# Designing an antibody Fv against a bacterial DUF4440 domain-containing protein

Target: MSTKHHTEKLNPDLDPGLLKAHKAYEAAINSNDTEQVMAMYDKDAEILQPDGPIVTGLDNIRQWVADYFGAYHTHWTKIPTKNFVFGDFGFDEGIDTAVDTPRDGGKPIHWDCKGILVYKRQENGEWRIFRDIWNNTTPPKEGD

Starting heavy chain (HC) and light chain (LC), each numbered sequentially: VH: EVQLQQSGPELVKPGASVKISCKASGYISKFEISNWMKQSPEKSLEWIGEIHLLFRRRTDNQKFKAKATLTVDKSSSTAYMQLKSLTSEDSAVYYCARGSPRYWGQGTSVTVSS VL: DIVLTQSPASLAVSLGQRATISCRASESLIEEGLTLLQWYQQKPGQPPKVLIYAASKLASGVPARFSGSGSGTDFSLNIHPVEEDDIAMYFCQQLESDDWTFGGGTKLEIK

Predicted starting complex, target first:
């Protein structure tokens, strides 16, 4: 039985398939349309949000996404920095900025994040999101 | 139809601390912001700061940064504001609000007297 | 801090007429295409209630006789026609800077 390590290095150029999926996810989020975002997920996807519980199951993810778009009109800029493919999984490290504009007034909320998208290759060759994890790049403001 | 319930009035001595709670009845999106305001006896309004209910990111008015601490209890989505080192200038009605801001609590009167 | 100057400090208006309340900001309130100014009504013994956001957008449940206008640094709240229910204090608020500020308020009375 082989215990081979996966030593495949990230190509200096980002993988085109993962780039396509990355851009599709960014466009889906920026549509502010729950069903466009839901089309990007693998059936076993999870959202690993900062400071909250993991969101498991497509019905729960749909509700999470719908609640988010219900509260805000959002615009995300998602910049892939490194990616690589390992078998049927793609790893897509990136930095993100976002502006969440409240729908009923108030100041836009700015986010500065980093994270990893894990994609799972589907039988038709498409990449869908299997895990989405992120956290803040900017340290929390000091309080008392 | 969301209602915010704040803790009751506080009568305290100078130098004390108080902690005001703010809890929603009914559904509040976990993506909402908890805001806090001070209204002095002459009816001027001052924004104290905000805290995101889910991600707990704070934005504080610099004037109140040393005076007020904002927190959220994850399990109940109850927001708190602690005021410390109270003086007579801190005597006011304090409001919490949710949304941006749309839903306001009933206010909590804080009276600091010797 | 951005200073908001409201005028007048008080006004008396006959029923059915127009009330106009001014708010002037010491700096532009535009951020990313939004004008970050809100108007509030506060009746005696009650918390403030948002009337207008983004300088001119009517908040949910607010009667159409309230309207907001202006951009940059000069803003107005209009009430027309004025009704008895409009007796209140009115405040503007800026949300452009990290240290949000309110105007000093304007008292509306019925003459």
């Amino acid at each position: 039985m082989s215990t081979k390590h996966h030593t495949e290095k990230l190509n200096p150029d980002l993988d085109p398939g993962l780039l396509k999926a990355h851009k599709a996810y960014e466009a889906a989020i920026n549509s502010n349309d729950t069903e466009q975002v839901m089309a990007m997920y693998d059936k076993d996807a999870e959202i690993l949000q900062p400071d909250g519980p993991i969101v498991t199951g497509l019905d729960n993810i749909r509700q999470w996404v719908a609640d988010y778009f219900g509260a805000y009109h959002t615009h995300w800029t998602k910049i892939p920095t490194k990616n690589f493919v390992f078998g049927d999984f793609g790893f897509d490290e990136g930095i993100d900025t976002a502006v969440d504009t409240p729908r009923d007034g108030g100041k836009p909320i700015h986010w500065d994040c980093k994270g990893i998208l894990v994609y799972k290759r589907q039988e038709n060759g498409e990449w869908r999101i299997f895990r989405d994890i992120w956290n803040n790049t900017t340290p929390p403001k000091e309080g008392d | 139809e969301v209602q915010l319930q704040q803790s009751g009035p506080e009568l305290v001595k100078p130098g004390a601390s108080v902690k005001i709670s703010c809890k929603a009845s009914g559904y509040i999106s976990k993506f909402e912001i908890s805001n806090w305001m001070k209204q002095s006896p002459e009816k001027s309004l001052e924004w104290i700061g905000e805290i995101h209910l889910l991600f707990r990111r704070r934005t504080d008015n610099q004037k109140f940064k040393a005076k007020a601490t904002l927190t959220v209890d994850k399990s109940s989505s109850t927001a708190y504001m602690q005021l410390k080192s109270l003086t007579s200038e801190d005597s006011a009605v304090y409001y919490c609000a949710r949304g941006s801001p749309r839903y306001w609590g009933q206010g909590t009167s804080v009276t600091v007297s010797s | 801090d951005i200073v908001l100057t409201q005028s007048p400090a008080s006004l008396a208006v006959s029923l059915g007429q127009r009330a106009t309340i001014s708010c002037r900001a010491s700096e532009s309130l535009i951020e990313e295409g939004l004008t970050l100014l809100q108007w509030y009504q506060q009746k005696p013994g009650q918390p403030p209630k948002v009337l207008i956001y983004a300088a001119s957008k009517l908040a949910s449940g607010v009667p159409a006789r309230f309207s907001g206008s202006g951009s940059g640094t000069d803003f107005s709240l209009n009430i027309h026609p004025v009704e008895e229910d409009d007796i209140a204090m009115y405040f503007c608020q800026q949300l452009e800077s990290d240290d949000w500020t309110f105007g000093g308020g304007t008292k509306l009375e019925i003459k």

All structures and binding outcomes here come from computation rather than measurement.

## 1. What do HC F31S and HC T59I do together?

The pair is predicted to be very harmful. HC Phe31, in CDR-H1, rests against the target's Trp64, Asp67, Tyr68 and Tyr72, and its backbone hydrogen-bonds to Tyr72. HC Thr59 has no stable target contact. The variant cannot be placed reliably. Losing a ring from an aromatic patch is the likelier cause, though neither mutation is isolated.

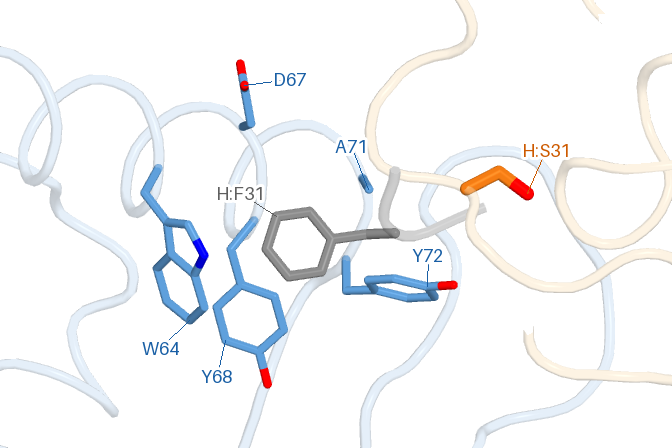
HC F31S, overlaid on the earlier pose, near target Trp64, Tyr68 and Tyr72, with the old side chain gray, the new one orange and target residues blue. Here and below, any dashes link polar atoms that lie close in one sampled model; the text counts only contacts that most of the models share.

## 2. How does HC S29F fare?

It underperforms badly in silico. HC Ser29 only grazes the target's helical Asp67 and Ala71, and with phenylalanine no dependable binding mode emerges. A bulky ring may not fit beside this helix.

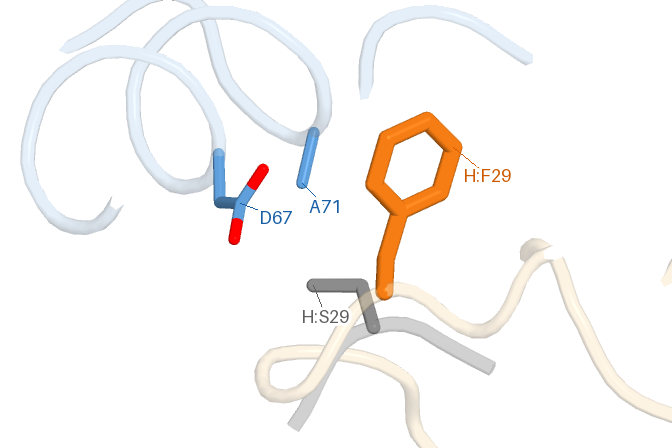
HC S29F beside target Asp67 and Ala71.

## 3. What comes of HC F31E with LC E32D?

Predicted affinity is far lower, and the pose is uncertain. The HC Phe31 ring gives way to a carboxylate, plausibly a poor neighbor for the target's aromatics and acidic Asp67. LC Glu32 only brushes target Val99 and His110, but a role for its shortening cannot be excluded.

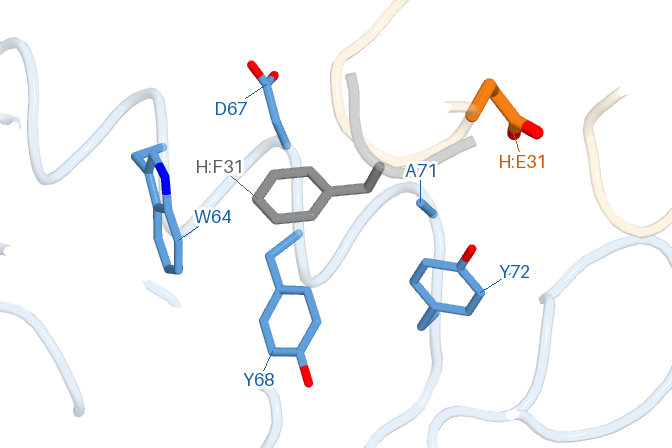
HC F31E, overlaid on the earlier pose, near target Trp64, Asp67, Tyr68 and Tyr72.

## 4. What is the effect of HC I33F?

This variant outperforms the starting design by a wide margin in silico and becomes the incumbent. Both side chains lie against Ile109 on a target strand, while LC Leu95 loses its packing on target Gly106. The ring may cover the hydrophobic Ile109 more fully, but the contacts alone do not explain so large a gain.

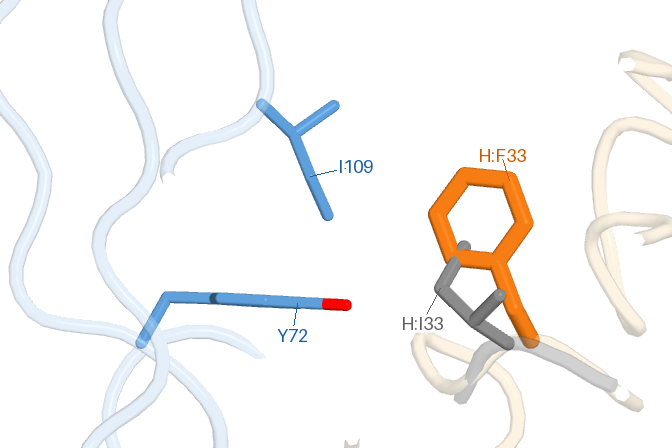
HC I33F with target Tyr72 and Ile109.

## 5. How does HC S100L compare?

It is computed to be strongly unfavorable. HC Ser100, in CDR-H3, hydrogen-bonds to the backbone of target Gly105. Leucine presses against target Asp104 and Gly105 but has no hydroxyl to offer. This polar loop seems to prefer a small hydrogen-bonding partner to hydrophobic bulk.

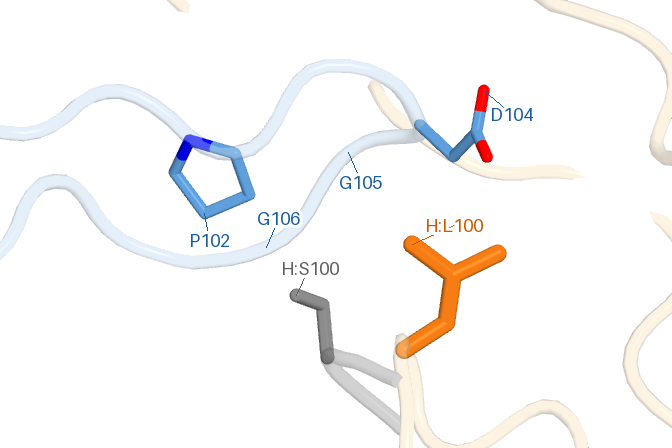
HC S100L near target Asp104 and Gly105.

## 6. What happens with HC S29N?

Predicted affinity is higher, and the mutation is carried forward. Where serine hardly reaches the helix, asparagine packs against target Asp67 and hydrogen-bonds to its backbone. The compact, neutral amide apparently adds enough to outweigh a lost hydrogen bond between LC Glu31 and target His110.

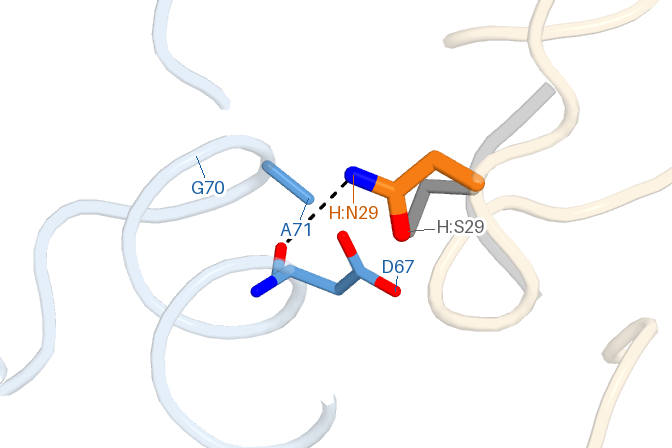
HC S29N beside target Asp67, Gly70 and Ala71.

## 7. What does LC Y53K do?

It is predicted to be harmful. LC Tyr53, a framework residue, lies against target Asp104 and Gly105, whereas lysine only skims Asp104 and forms no salt bridge. The hydrogen bonds from HC Ser100 and LC Gln38 to the target loop's backbone also disappear, suggesting that the flat ring helps seat this loop.

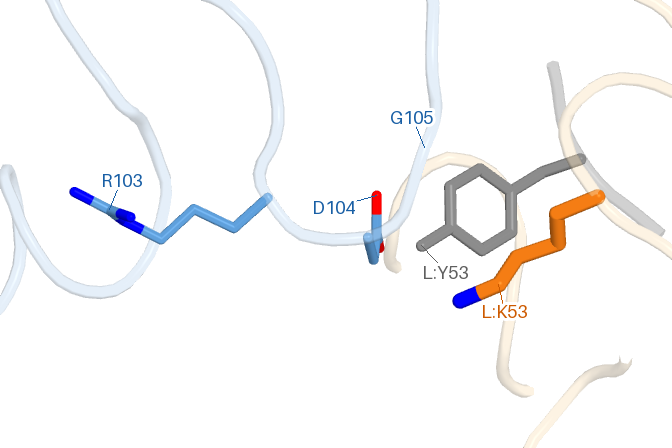
LC Y53K near target Arg103, Asp104 and Gly105.

## 8. How does LC L95W turn out?

The variant underperforms in silico. Tryptophan turns this CDR-L3 position's faint contact with target Gly106 and Lys107 into real packing. However, Lys107 loses its contact with LC Leu36 and its hydrogen bond to the LC Glu96 backbone. The large indole probably displaces existing interactions.

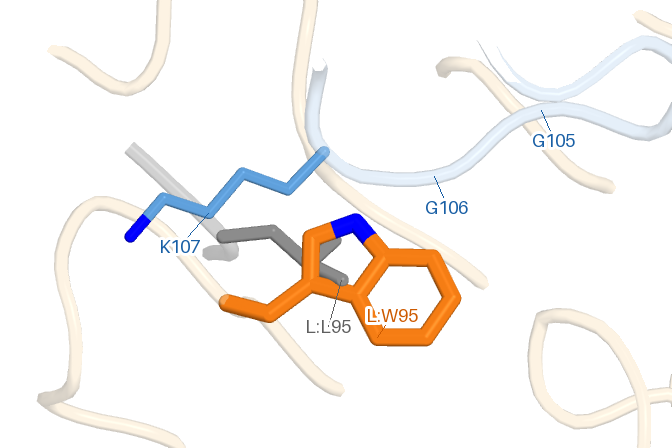
LC L95W near target Gly106 and Lys107.

## 9. What follows from LC L36N?

Predicted affinity is lower. LC Leu36, in CDR-L1, packs against target Lys107 and Pro108, which asparagine scarcely reaches. A hydrogen bond that LC Glu32 makes to target His110 in the incumbent is lost too. A proline ring and lysine's carbon chain likely suit leucine better than a polar amide.

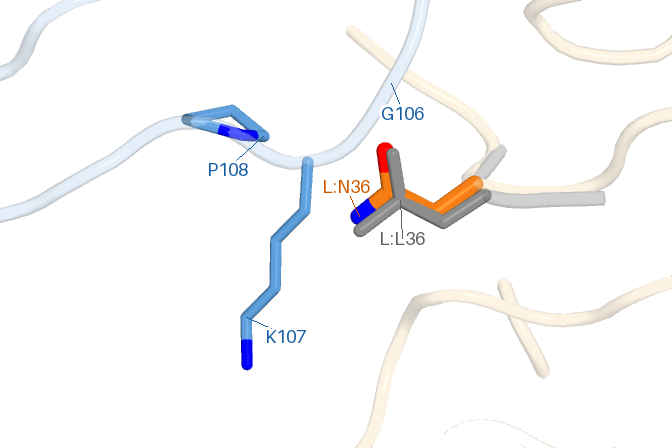
LC L36N with target Gly106, Lys107 and Pro108.

## 10. What difference does HC F31Y make?

The mutation is computed to be highly unfavorable. It adds only a hydroxyl to the ring nestled among target Trp64, Asp67, Tyr68 and Tyr72, yet no trustworthy pose results. The site may lack room or a partner for that group. With the serine and glutamate variants, this points to a specific preference for phenylalanine.

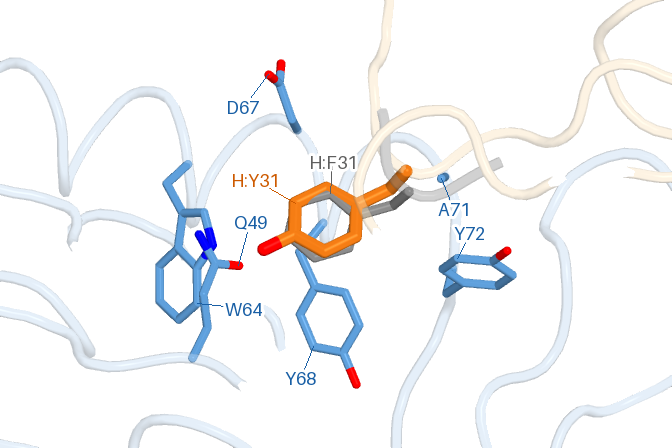
HC F31Y among target Trp64, Asp67, Tyr68 and Tyr72.

## 11. How does HC N29E perform?

It underperforms severely in silico. Glutamate rests on target Ala71, giving up asparagine's packing and hydrogen bond with target Asp67. Elsewhere, LC Glu31 replaces LC Glu32 as the partner of target His110, and LC Gln38 loses its bond to target Gly106. Glutamate cannot donate a hydrogen bond to a backbone carbonyl, and Asp67 may repel it.

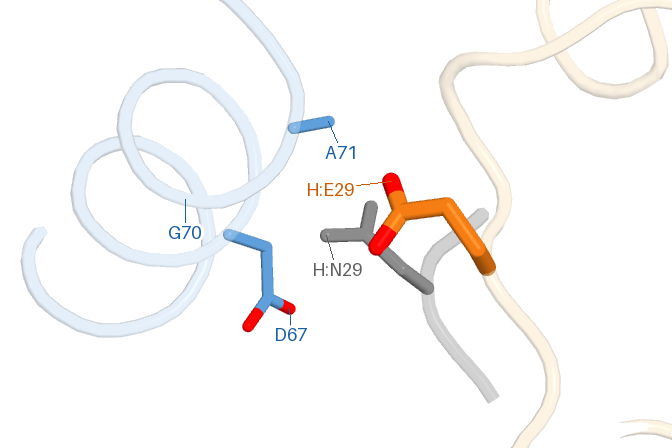
HC N29E beside target Asp67 and Ala71.

## 12. What do LC L36F and LC D98E do as a pair?

Together they are predicted to be harmful. LC Phe36 keeps leucine's packing on target Lys107 and Pro108 and adds Gly106. LC Glu98 loses aspartate's salt bridge to Lys107, which pairs with LC Glu31 instead. Hydrogen bonds to the backbone of target Gly105 and Gly106 vanish, while HC Ser100 gains one to target Asp104 and HC Arg57 meets target Pro140. The loop seems to sit differently, but neither mutation can be singled out.

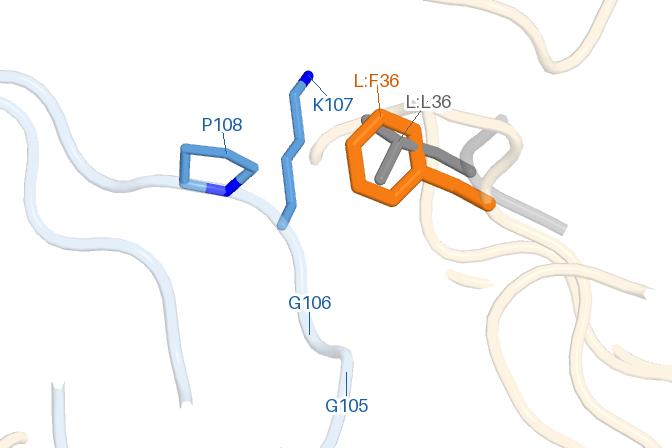
LC L36F near target Gly106, Lys107 and Pro108.

## 13. What is the result of LC S97G?

It is predicted to be harmless but no improvement, so the incumbent stays. Serine and glycine both make only marginal contact with target Lys107. The neighboring LC Asp98 loses its salt bridge to that lysine, which suggests the bridge is dispensable.

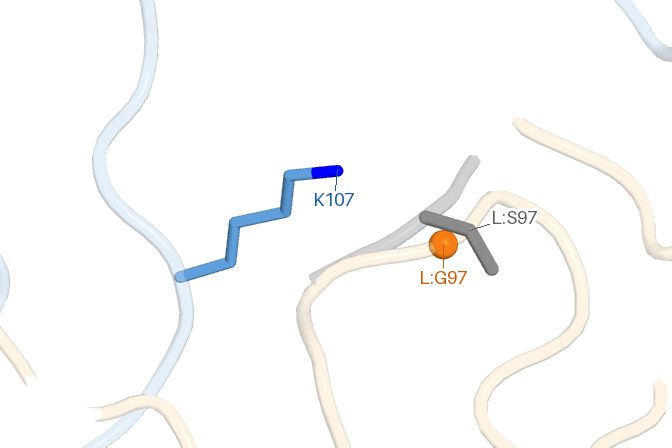
LC S97G next to target Lys107.

## 14. How do LC E31Y and LC W100Q fare together?

The pair outperforms the incumbent in silico and replaces it. LC Glu31 only grazes target Lys107 and His110, whereas tyrosine packs against Lys107 and Pro108 and hydrogen-bonds to His110. LC Trp100 barely reaches Lys107, and glutamine has no lasting target contact.

Meanwhile, HC Ser100 trades its bond to target Gly105 for one to Asp104, LC Leu36 leaves Pro108, and LC Gln38 releases Gly106. Tyrosine's ring and hydroxyl offer a plausible explanation for the gain, but neither mutation is tested alone.

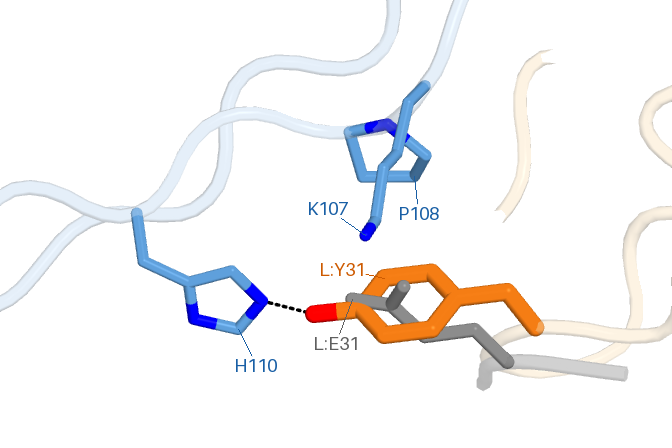
LC E31Y with target Lys107, Pro108 and His110.

## 15. What does HC F55M change?

Predicted affinity is about the same, and the mutation is not kept. HC Phe55, in CDR-H2, covers target Gln49, Pro50 and Trp111, while methionine lies on Asp51 and Trp111. HC Arg57 swaps its contacts with target His110 and Trp111 for a salt bridge to Asp51 and packing on Pro140, and HC Leu54 leaves Gln49. Gains and losses appear to cancel.

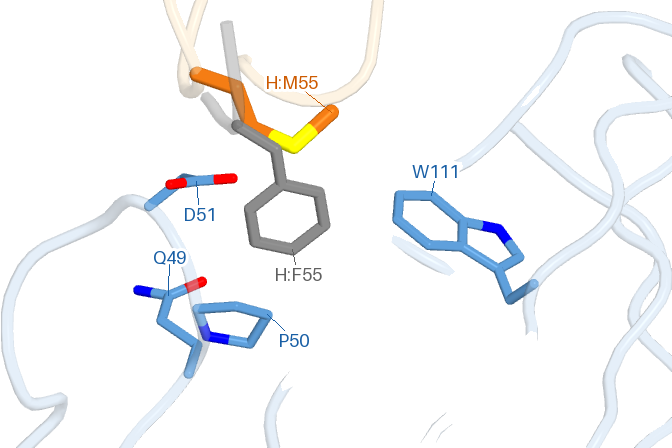
HC F55M near target Gln49, Pro50, Asp51 and Trp111.

## 16. What comes of HC H52I?

It is computed to be unfavorable. HC His52 packs against target Trp111, whereas isoleucine merely brushes target Tyr72. HC Arg57 and HC Arg58 lose hydrogen bonds to the backbone of target His110 and Gly143, and the LC Asp98 salt bridge breaks, although HC Tyr27 gains a bond to target Gln63. A flat ring probably suits Trp111 better than a branched side chain.

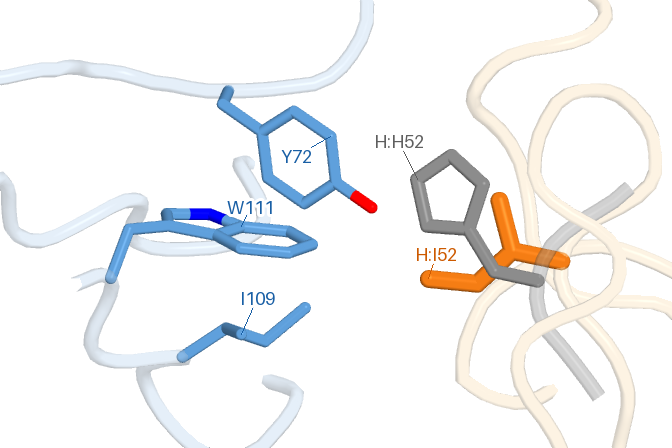
HC H52I with target Tyr72, Ile109 and Trp111.

## Which design comes out best?

The design from variant 14 carries HC S29N, HC I33F, LC E31Y and LC W100Q. Its predicted affinity is far higher than the starting design's, and its interface is modelled with confidence.

Its sequence: VH: EVQLQQSGPELVKPGASVKISCKASGYINKFEFSNWMKQSPEKSLEWIGEIHLLFRRRTDNQKFKAKATLTVDKSSSTAYMQLKSLTSEDSAVYYCARGSPRYWGQGTSVTVSS VL: DIVLTQSPASLAVSLGQRATISCRASESLIYEGLTLLQWYQQKPGQPPKVLIYAASKLASGVPARFSGSGSGTDFSLNIHPVEEDDIAMYFCQQLESDDQTFGGGTKLEIK

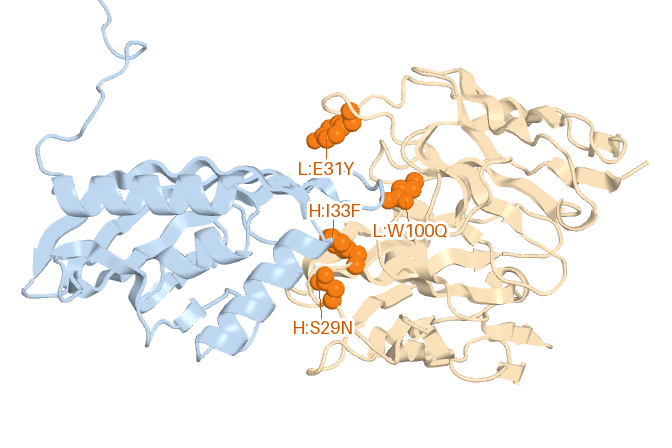
The final complex, with the target pale blue, the binder pale orange and side chains that differ from the start as orange spheres.

## What does this target want from a binder?

At the target's helix, the predictions favor phenylalanine at HC 31, against Trp64, Tyr68 and neighboring Tyr72, and a compact neutral hydrogen-bond donor at HC 29, beside Asp67. Along the target's Ile109–Trp111 strand, they favor rings: HC Phe33 on Ile109, HC His52 on Trp111, and probably LC Tyr31 reaching His110. HC 55 accepts phenylalanine or methionine.

Around the target's Asp104–Pro108 loop, they favor a small polar residue at HC 100, tyrosine at LC 53 and leucine at LC 36. The LC 97 side chain seems to matter little.

The predictions argue against replacing HC Phe31, even with tyrosine, against a bulky ring or negative charge at HC 29, and against enlarging HC 100 or LC 95. Extra packing is not enough when it costs existing interactions with the loop.